# Changes to a helical minibinder against a Roadblock/LAMTOR2 domain

The binder covered a mostly helical surface of a Roadblock/LAMTOR2 domain-containing protein from a Gammaproteobacteria bacterium. Small and nonpolar side chains fill the middle of this surface, with charged residues and loops at its edges. All structures and outcomes here were computed, and none was tested experimentally.

Target sequence: MSQKIADVLSGFIEINGVKSVALVGRDGFVIESVTTEQVDMEALGAMVATAIGTTELLGKEFNLGPLSQYLVEFDNGKVIITSVGNDILALFADADTVIGGVRFAVKKRLDELLEVL

Starting binder, 81 residues: DVSYEALQALVGMVAFMFDYFMKRTKNEDFKKQLVDSLSKIKDVLDKLKDDPKSKKLQRKFFKDVRKFLALINKVADDLDN

Here is the predicted structure of the unmutated complex.
Amino acid sequence: MSQKIADVLSGFIEINGVKSVALVGRDGFVIESVTTEQVDMEALGAMVATAIGTTELLGKEFNLGPLSQYLVEFDNGKVIITSVGNDILALFADADTVIGGVRFAVKKRLDELLEVL
Amino acid sequence: DVSYEALQALVGMVAFMFDYFMKRTKNEDFKKQLVDSLSKIKDVLDKLKDDPKSKKLQRKFFKDVRKFLALINKVADDLDN
């Protein structure tokens, strides 16, 4: 049920610094999202899934195993992406966000998200 | 809307995945589907060159990318077996 997914995703938005969260299929379809900003979710879904797909192939070429997390810091923001079952959870946070704290908070909430999938 | 340059960069990543799976799949039908899917993406990108702010064309572009990714997932699953 997408409403239950949206309720769980709202919990991720409550993590300090997180502005947007999206659950994206590996084909780029946005299953559900919660955001405090205006975001083109169709573009976001396709771009996130393509970046992750390319990165997973990099891992296969170097025998690194499955992708665990994708963490990128920009001057004006941070992107944290992790696998949730067969799907992708993408978080967009402000530049001042402490990545270690977000990663820990995300890990504690992932079991809740898996239960509603 | 997304800049034309970002759309070009995205197609670069799509083309990398295309090359990866074209080299590895033995299924001729998958090869044909991969070529057709990439061609659709490139055709829409060509139209966007002349009208880069078109929301209609950008939505079609991202839809075609998503279809390509769904196909890639099927090809990847086949290779794992």
């Amino acid at each position: 049920m997408s409403q239950k997914i949206a309720d769980v995703l709202s919990g991720f938005i409550e993590i300090n610094g997180v502005k947007s969260v999206a659950l994206v299929g590996r084909d780029g379809f946005v299953i559900e999202s919660v955001t405090t900003e205006q975001v083109d979710m169709e573009a976001l879904g396709a771009m996130v899934a393509t970046a992750i797909g390319t990165t997973e192939l990099l891992g296969k070429e170097f025998n690194l195993g499955p992708l665990s997390q994708y963490l990128v810091e920009f001057d004006n923001g941070k992107v944290i992406i992790t696998s949730v079952g067969n799907d992708i959870l993408a978080l967009f946070a402000d530049a001042d966000t402490v990545i270690g704290g977000v990663r820990f908070a995300v890990k504690k909430r992932l079991d809740e998200l898996l239960e509603v999938l | 809307d997304v800049s034309y340059e970002a759309l070009q960069a995205l197609v670069g990543m799509v083309a990398f995945m295309f090359d990866y799976f074209m080299k590895r799949t033995k299924n001729e039908d998958f090869k044909k589907q991969l070529v057709d899917s990439l061609s659709k993406i490139k055709d829409v990108l060509d139209k966007l060159k002349d009208d880069p702010k078109s929301k209609k064309l950008q939505r079609k572009f991202f839809k075609d990318v998503r279809k390509f990714l769904a196909l890639i997932n099927k090809v990847a699953d086949d290779l794992d077996n």

The starting design could not be placed reliably on the target. Each candidate changed binder residues in the best design so far and was compared with it.

## Candidate 1

M17Q, Y20W, K55D and L69N together ranked better and were kept. A defined complex emerged. In helix 1, Q17 lay against target G53, T54 and L57, hydrogen bonding to T54 and the T50 backbone. W20 covered target L57, K60 and E61 and hydrogen bonded to E61. In helix 3, N69 bonded to target T50 and the D27 backbone, while D55 made no lasting contact. The new polar links plausibly fixed the binder's orientation.

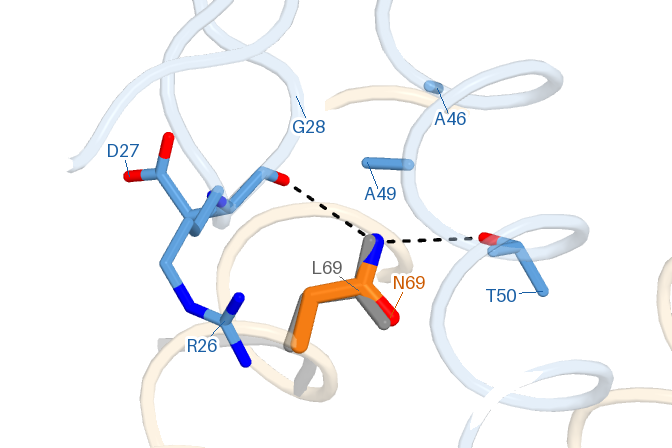
L69N near target D27 and T50, with the old side chain gray, the new one orange and target residues blue. Only one of the repeated predictions is pictured each time, with dashes for its possible hydrogen bonds; the discussion ignores those that don't recur across predictions.

## Candidate 2

With L10Y and F62M, the candidate ranked far worse and lost its defined placement. L10 had rested on target M47 and T50, and F62 on target A43, A46 and M47. Tyrosine may have been too bulky for this shallow patch, or methionine too flexible.

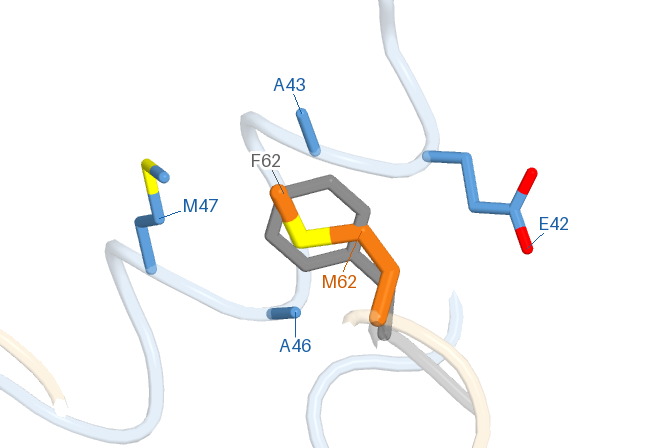
F62M beside target E42, A43, A46 and M47.

## Candidate 3

F16Y, F21I and F62H were predicted to impair binding, and the binder's position became uncertain. F16 had touched target T54 and L57, F21 target L57, and F62 the patch around target A46. Added polarity at 16 and 62, or shorter reach at 21, may have suited these largely nonpolar partners poorly.

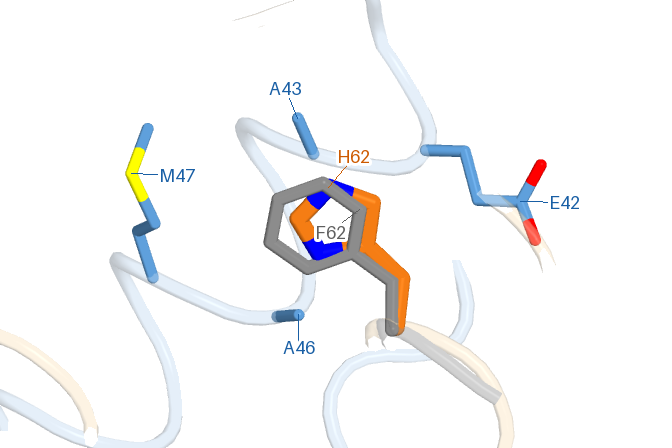
F62H with target E42, A43, A46 and M47.

## Candidate 4

The modelled interface deteriorated sharply with L10S, Q17L, W20M and R59Y, leaving no reliable complex. Leucine could not supply the side-chain hydrogen bonds of Q17, nor methionine the bond from W20 to target E61. Serine shortened a nonpolar contact, and tyrosine lacked the charge that paired R59 with target D40 and E42.

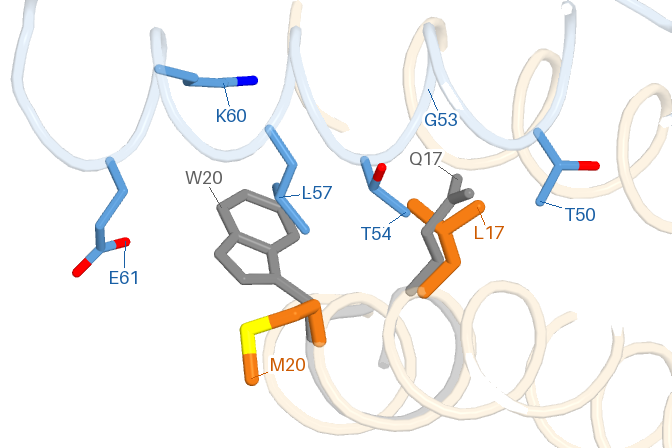
Q17L and W20M along target T50, G53, T54, L57, K60 and E61.

## Candidate 5

D1S, K23A, D64L and N73L were predicted to improve binding and were carried forward. L73 settled against target R26 and D27, which asparagine had only grazed, and S1 gained a backbone hydrogen bond to target D40. Positions 23 and 64 stayed off the interface, and F62 lost target M47. Closer contact with the target's loops may explain the gain.

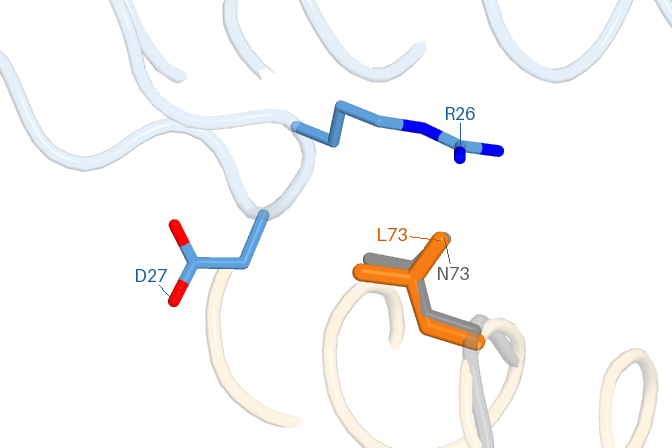
N73L beside target R26 and D27.

## Candidate 6

The combination of S1I, F16L and R66K ranked worse. I1 kept the backbone bond to target D40, but L16 touched only target T54, losing L57. K66 retained the salt bridge to target E42 yet no longer lay against F29. Both smaller side chains covered less surface, a likely cost.

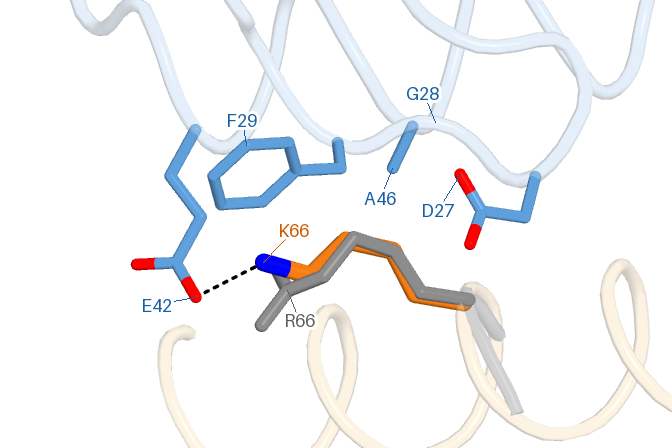
R66K with target D27, G28, F29, E42 and A46.

## Candidate 7

F16M, F21M, R24Q and A70V greatly impaired predicted binding. Neither methionine reached target L57 as the phenylalanines had. Neutral Q24 gave up the salt bridge to target E61, and W20 also lost its hydrogen bond there. Closer contact between V70 and target D27 apparently did not compensate.

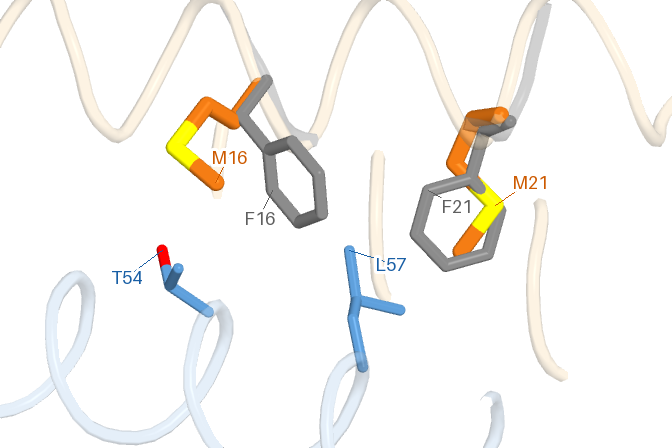
F16M and F21M near target T54 and L57.

## Candidate 8

F16I, R59K and D80H made the modelled interface deteriorate. I16 lost target L57. K59 merely brushed target E42, whereas arginine had bridged to D40 and E42, and R66 lost its E42 salt bridge too. H80 replaced a salt bridge to target K60 with a hydrogen bond. These losses seemingly outweighed a new backbone bond between M13 and target T54.

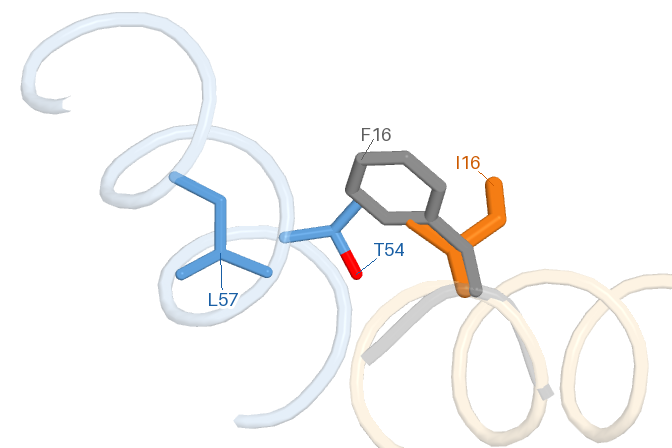
F16I beside target T54 and L57.

## Candidate 9

A6I, M13H, W20F and R59A ranked much worse, with no dependable placement. Phenylalanine lacked the ring NH with which W20 could bond to target E61, and alanine could not pair with target D40 or E42. Histidine added polarity where M13 had met target A51, and isoleucine added bulk near target M47. Any of these could have contributed.

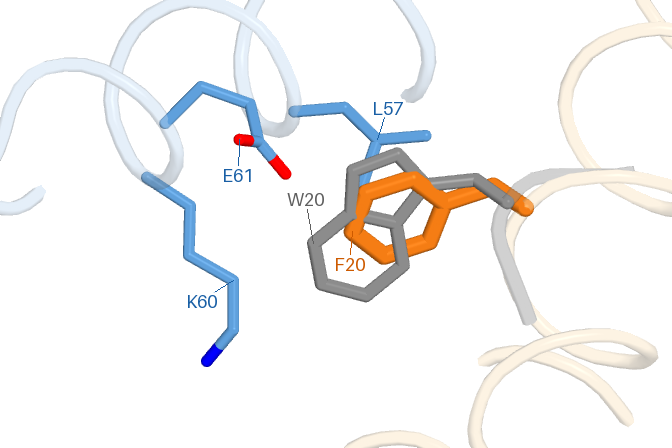
W20F with target L57, K60 and E61.

## Candidate 10

D50K, L71I and I72T ranked better and were retained. Position 50 in helix 2 and positions 71 and 72 in helix 3 had no persistent contact with the target before or after. The contacts did not explain the gain.

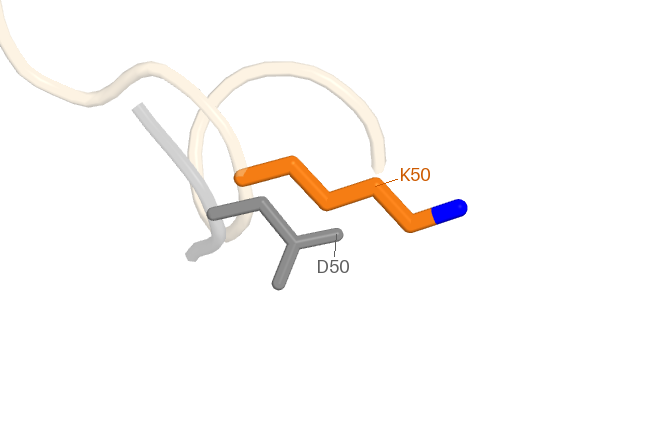
D50K, with no target residue close enough to be drawn.

## Candidate 11

The modelled interface improved with A9G and F21Y, and this became the best design so far. Position 9 remained free of stable target contacts, while Y21 lay against target L57 as phenylalanine had. The aromatic contact survived, but no new interaction accounted for the improvement.

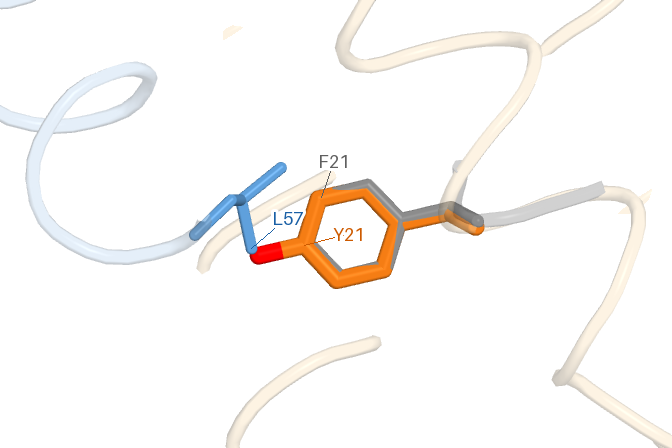
F21Y beside target L57.

## Candidate 12

L10E, Q17Y and R24Y were predicted to impair binding severely, and the complex became ill defined. Glutamate brought charge to the contact with target M47, and Y24 could not form a salt bridge with target E61. Tyrosine may also have fitted poorly where Q17 had nestled against target G53.

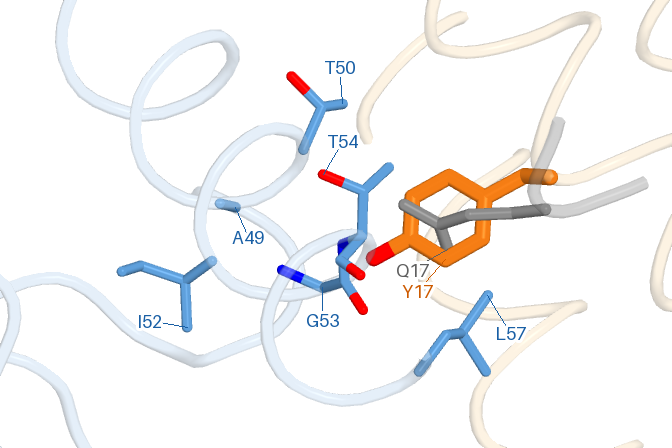
Q17Y among target A49, T50, I52, G53, T54 and L57.

## Candidate 13

Combining L10F, M13I, Q17R and R66A ranked far worse and left the binder's position unresolved. Larger residues at 10 and 17 and a branched one at 13 may have disturbed the fit of helix 1 around target T50. Alanine also removed the side chain that had spanned target D27, G28 and F29 and paired with E42.

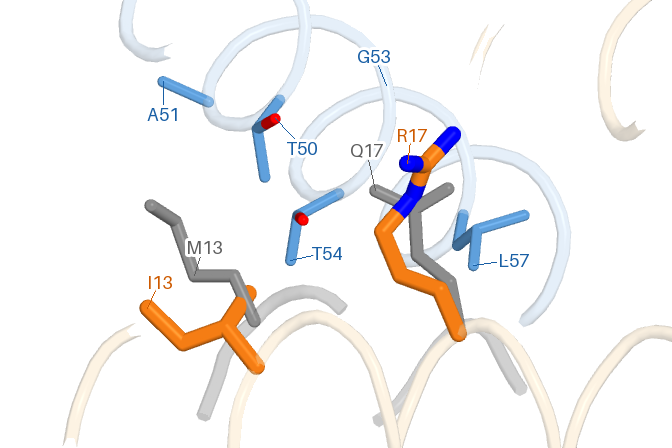
Q17R and M13I near target T50, A51, G53, T54 and L57.

## Candidate 14

Predicted binding fell steeply with S1Q and Y21D. Q1 preserved the backbone bond to target D40, but the short, charged D21 lost target L57. M13 also lost target T50, and Q17 lost target G53 and its bond to the T50 backbone. This pattern suggested that the ring at 21 had helped seat helix 1.

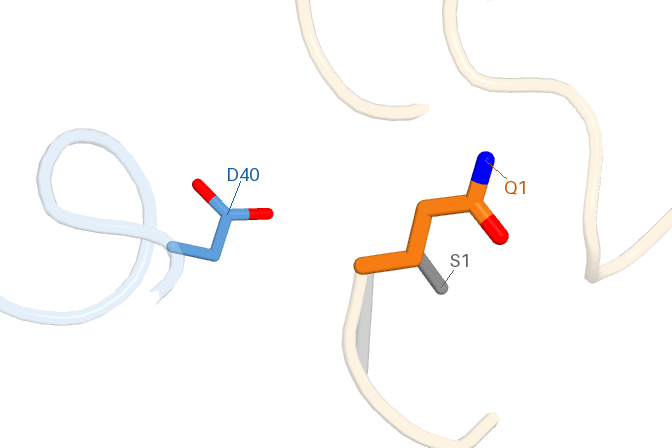
S1Q beside target D40.

## Candidate 15

S1N, L10K and Q17N ranked far worse, and no trustworthy arrangement was found. Asparagine kept the amide of Q17 but may have been too short to bridge target T50 and T54. Lysine put a charge near nonpolar target M47. The effect on the backbone bond from position 1 to target D40 was unknown.

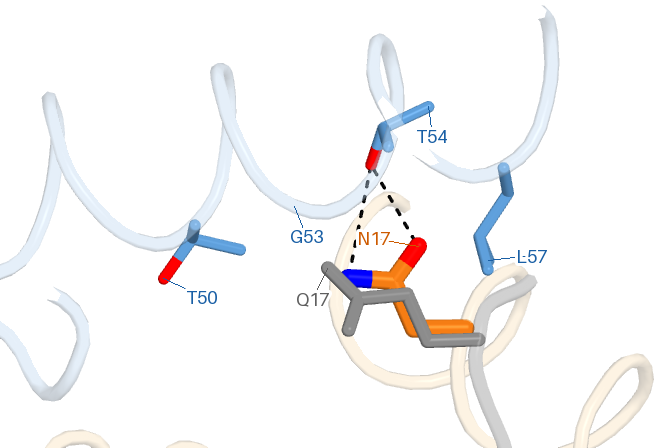
Q17N with target T50, G53, T54 and L57.

## Candidate 16

With Q17H, R24N and R66Y, the modelled interface deteriorated greatly. H17 kept glutamine's hydrogen bonds and added one to the target T54 backbone. However, N24 lost target E61, and W20 lost target K60. Y66 covered target G28, F29 and A46 but exchanged the E42 salt bridge for a bond to its backbone. The lost charge pairs were the likelier cause.

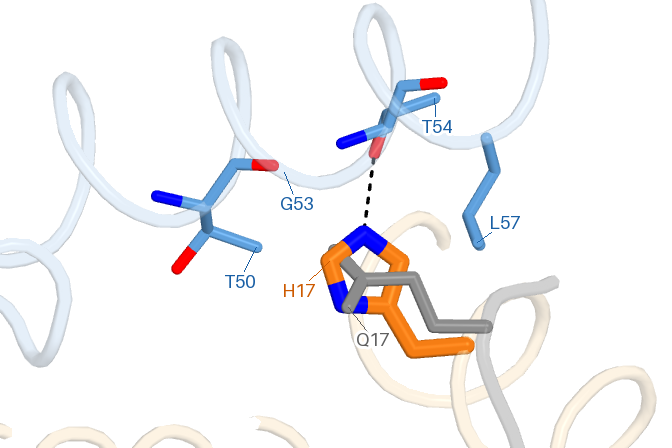
Q17H against target T50, G53, T54 and L57.

## Candidate 17

Q17H, R24Y and R59K were also predicted to impair binding strongly. H17 again hydrogen bonded to target T50 and T54, but Y24 and K59 only skimmed target E61 and E42, respectively, without salt bridges. R66 lost its E42 bridge, M13 lost target T50 and W20 lost target K60. Central hydrogen bonds apparently could not offset the weakened edges.

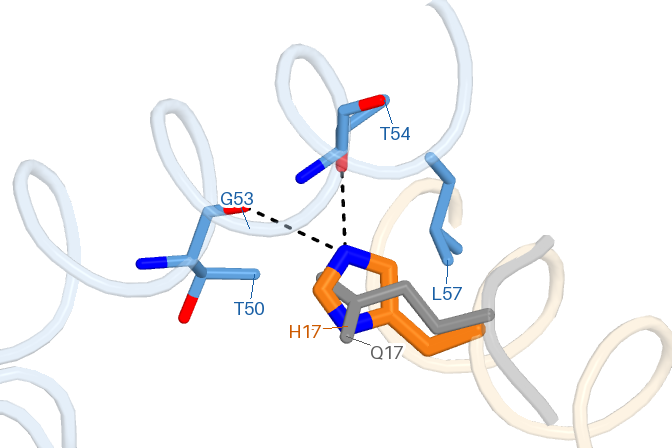
Q17H near target T50, G53, T54 and L57.

## Candidate 18

L10D and F62M ranked worse, though the complex stayed defined. D10 kept leucine's partners and hydrogen bonded to target T50, while N69 lost its own bond there and V2 lost target M47. M62 touched target E42, A43 and A46, as phenylalanine had. Aspartate may have competed with N69, although its effect was not isolated.

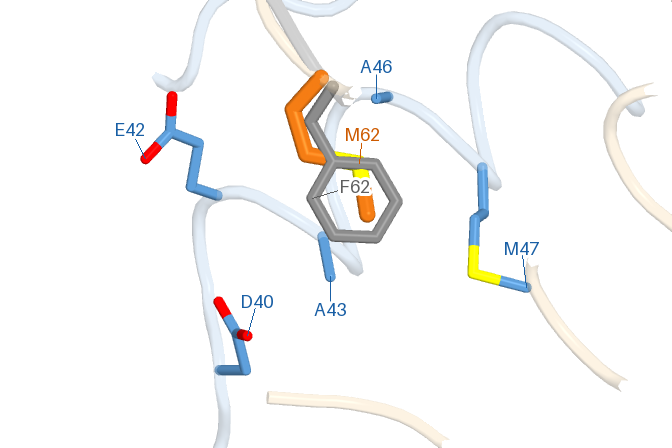
F62M with target D40, E42, A43, A46 and M47.

## Candidate 19

Q17M, W20Y, K49E and S54D impaired predicted binding. M17 occupied glutamine's site without its hydrogen bonds to target T50 and T54. Y20 kept target L57 but lost K60 and the bond to E61. Binder positions 49 and 54 stayed off the interface, so the return to the starting residues at 17 and 20 probably caused the decline.

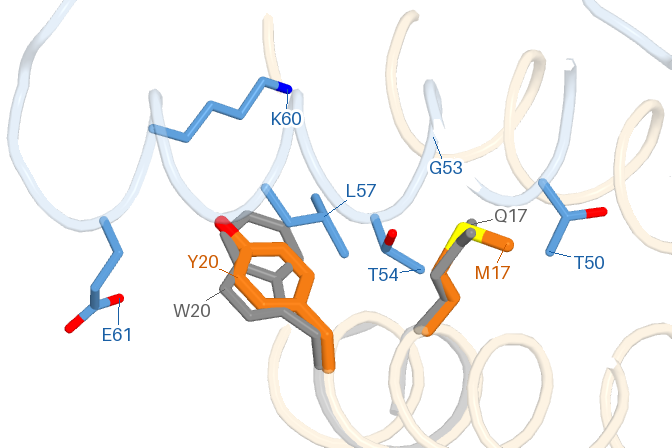
Q17M and W20Y along target T50, G53, T54, L57, K60 and E61.

## What the predictions favor

Candidate 11 was the best overall, combining the changes of candidates 1, 5, 10 and 11. It ranked far better than the start, and its interface was predicted with confidence.

Final binder: SVSYEALQGLVGMVAFQFDWYMARTKNEDFKKQLVDSLSKIKDVLDKLKKDPKSDKLQRKFFKLVRKFNAITLKVADDLDN

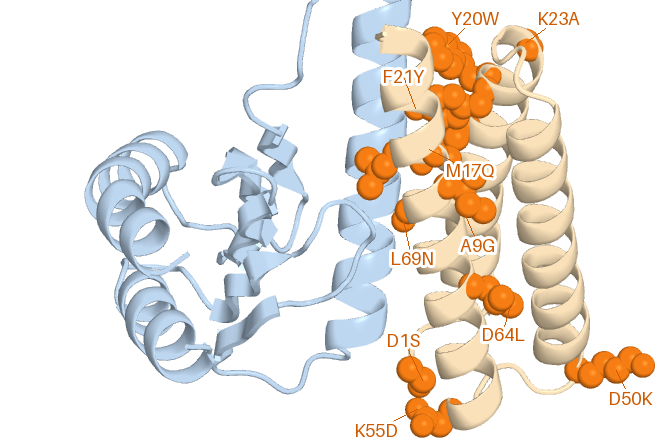
The final complex, with the target pale blue, the binder pale orange and side chains that differ from the start shown as orange spheres.

Every candidate combined changes, so individual preferences remain inferences. In helix 1, the predictions favored medium-sized nonpolar residues, L10 and M13, over target M47, T50 and A51. They favored a hydrogen-bonding Q17 reaching target T50 and T54, and aromatic F16, W20 and Y21 around target L57. W20 and R24 supplied a hydrogen bond and a salt bridge to target E61.

In helix 3, they favored arginines at 59 and 66 facing the target's acidic D40 and E42, with F62 over target A43 and A46. N69 linked target D27 and T50, L73 covered target R26 and D27, and D80 paired with target K60.

The predictions argued against charge or extra bulk at 10, nonaromatic residues at 16 and 21, losing the hydrogen bonds at 17 and 20, and replacing the arginines at 24, 59 and 66, even with lysine where that was tried.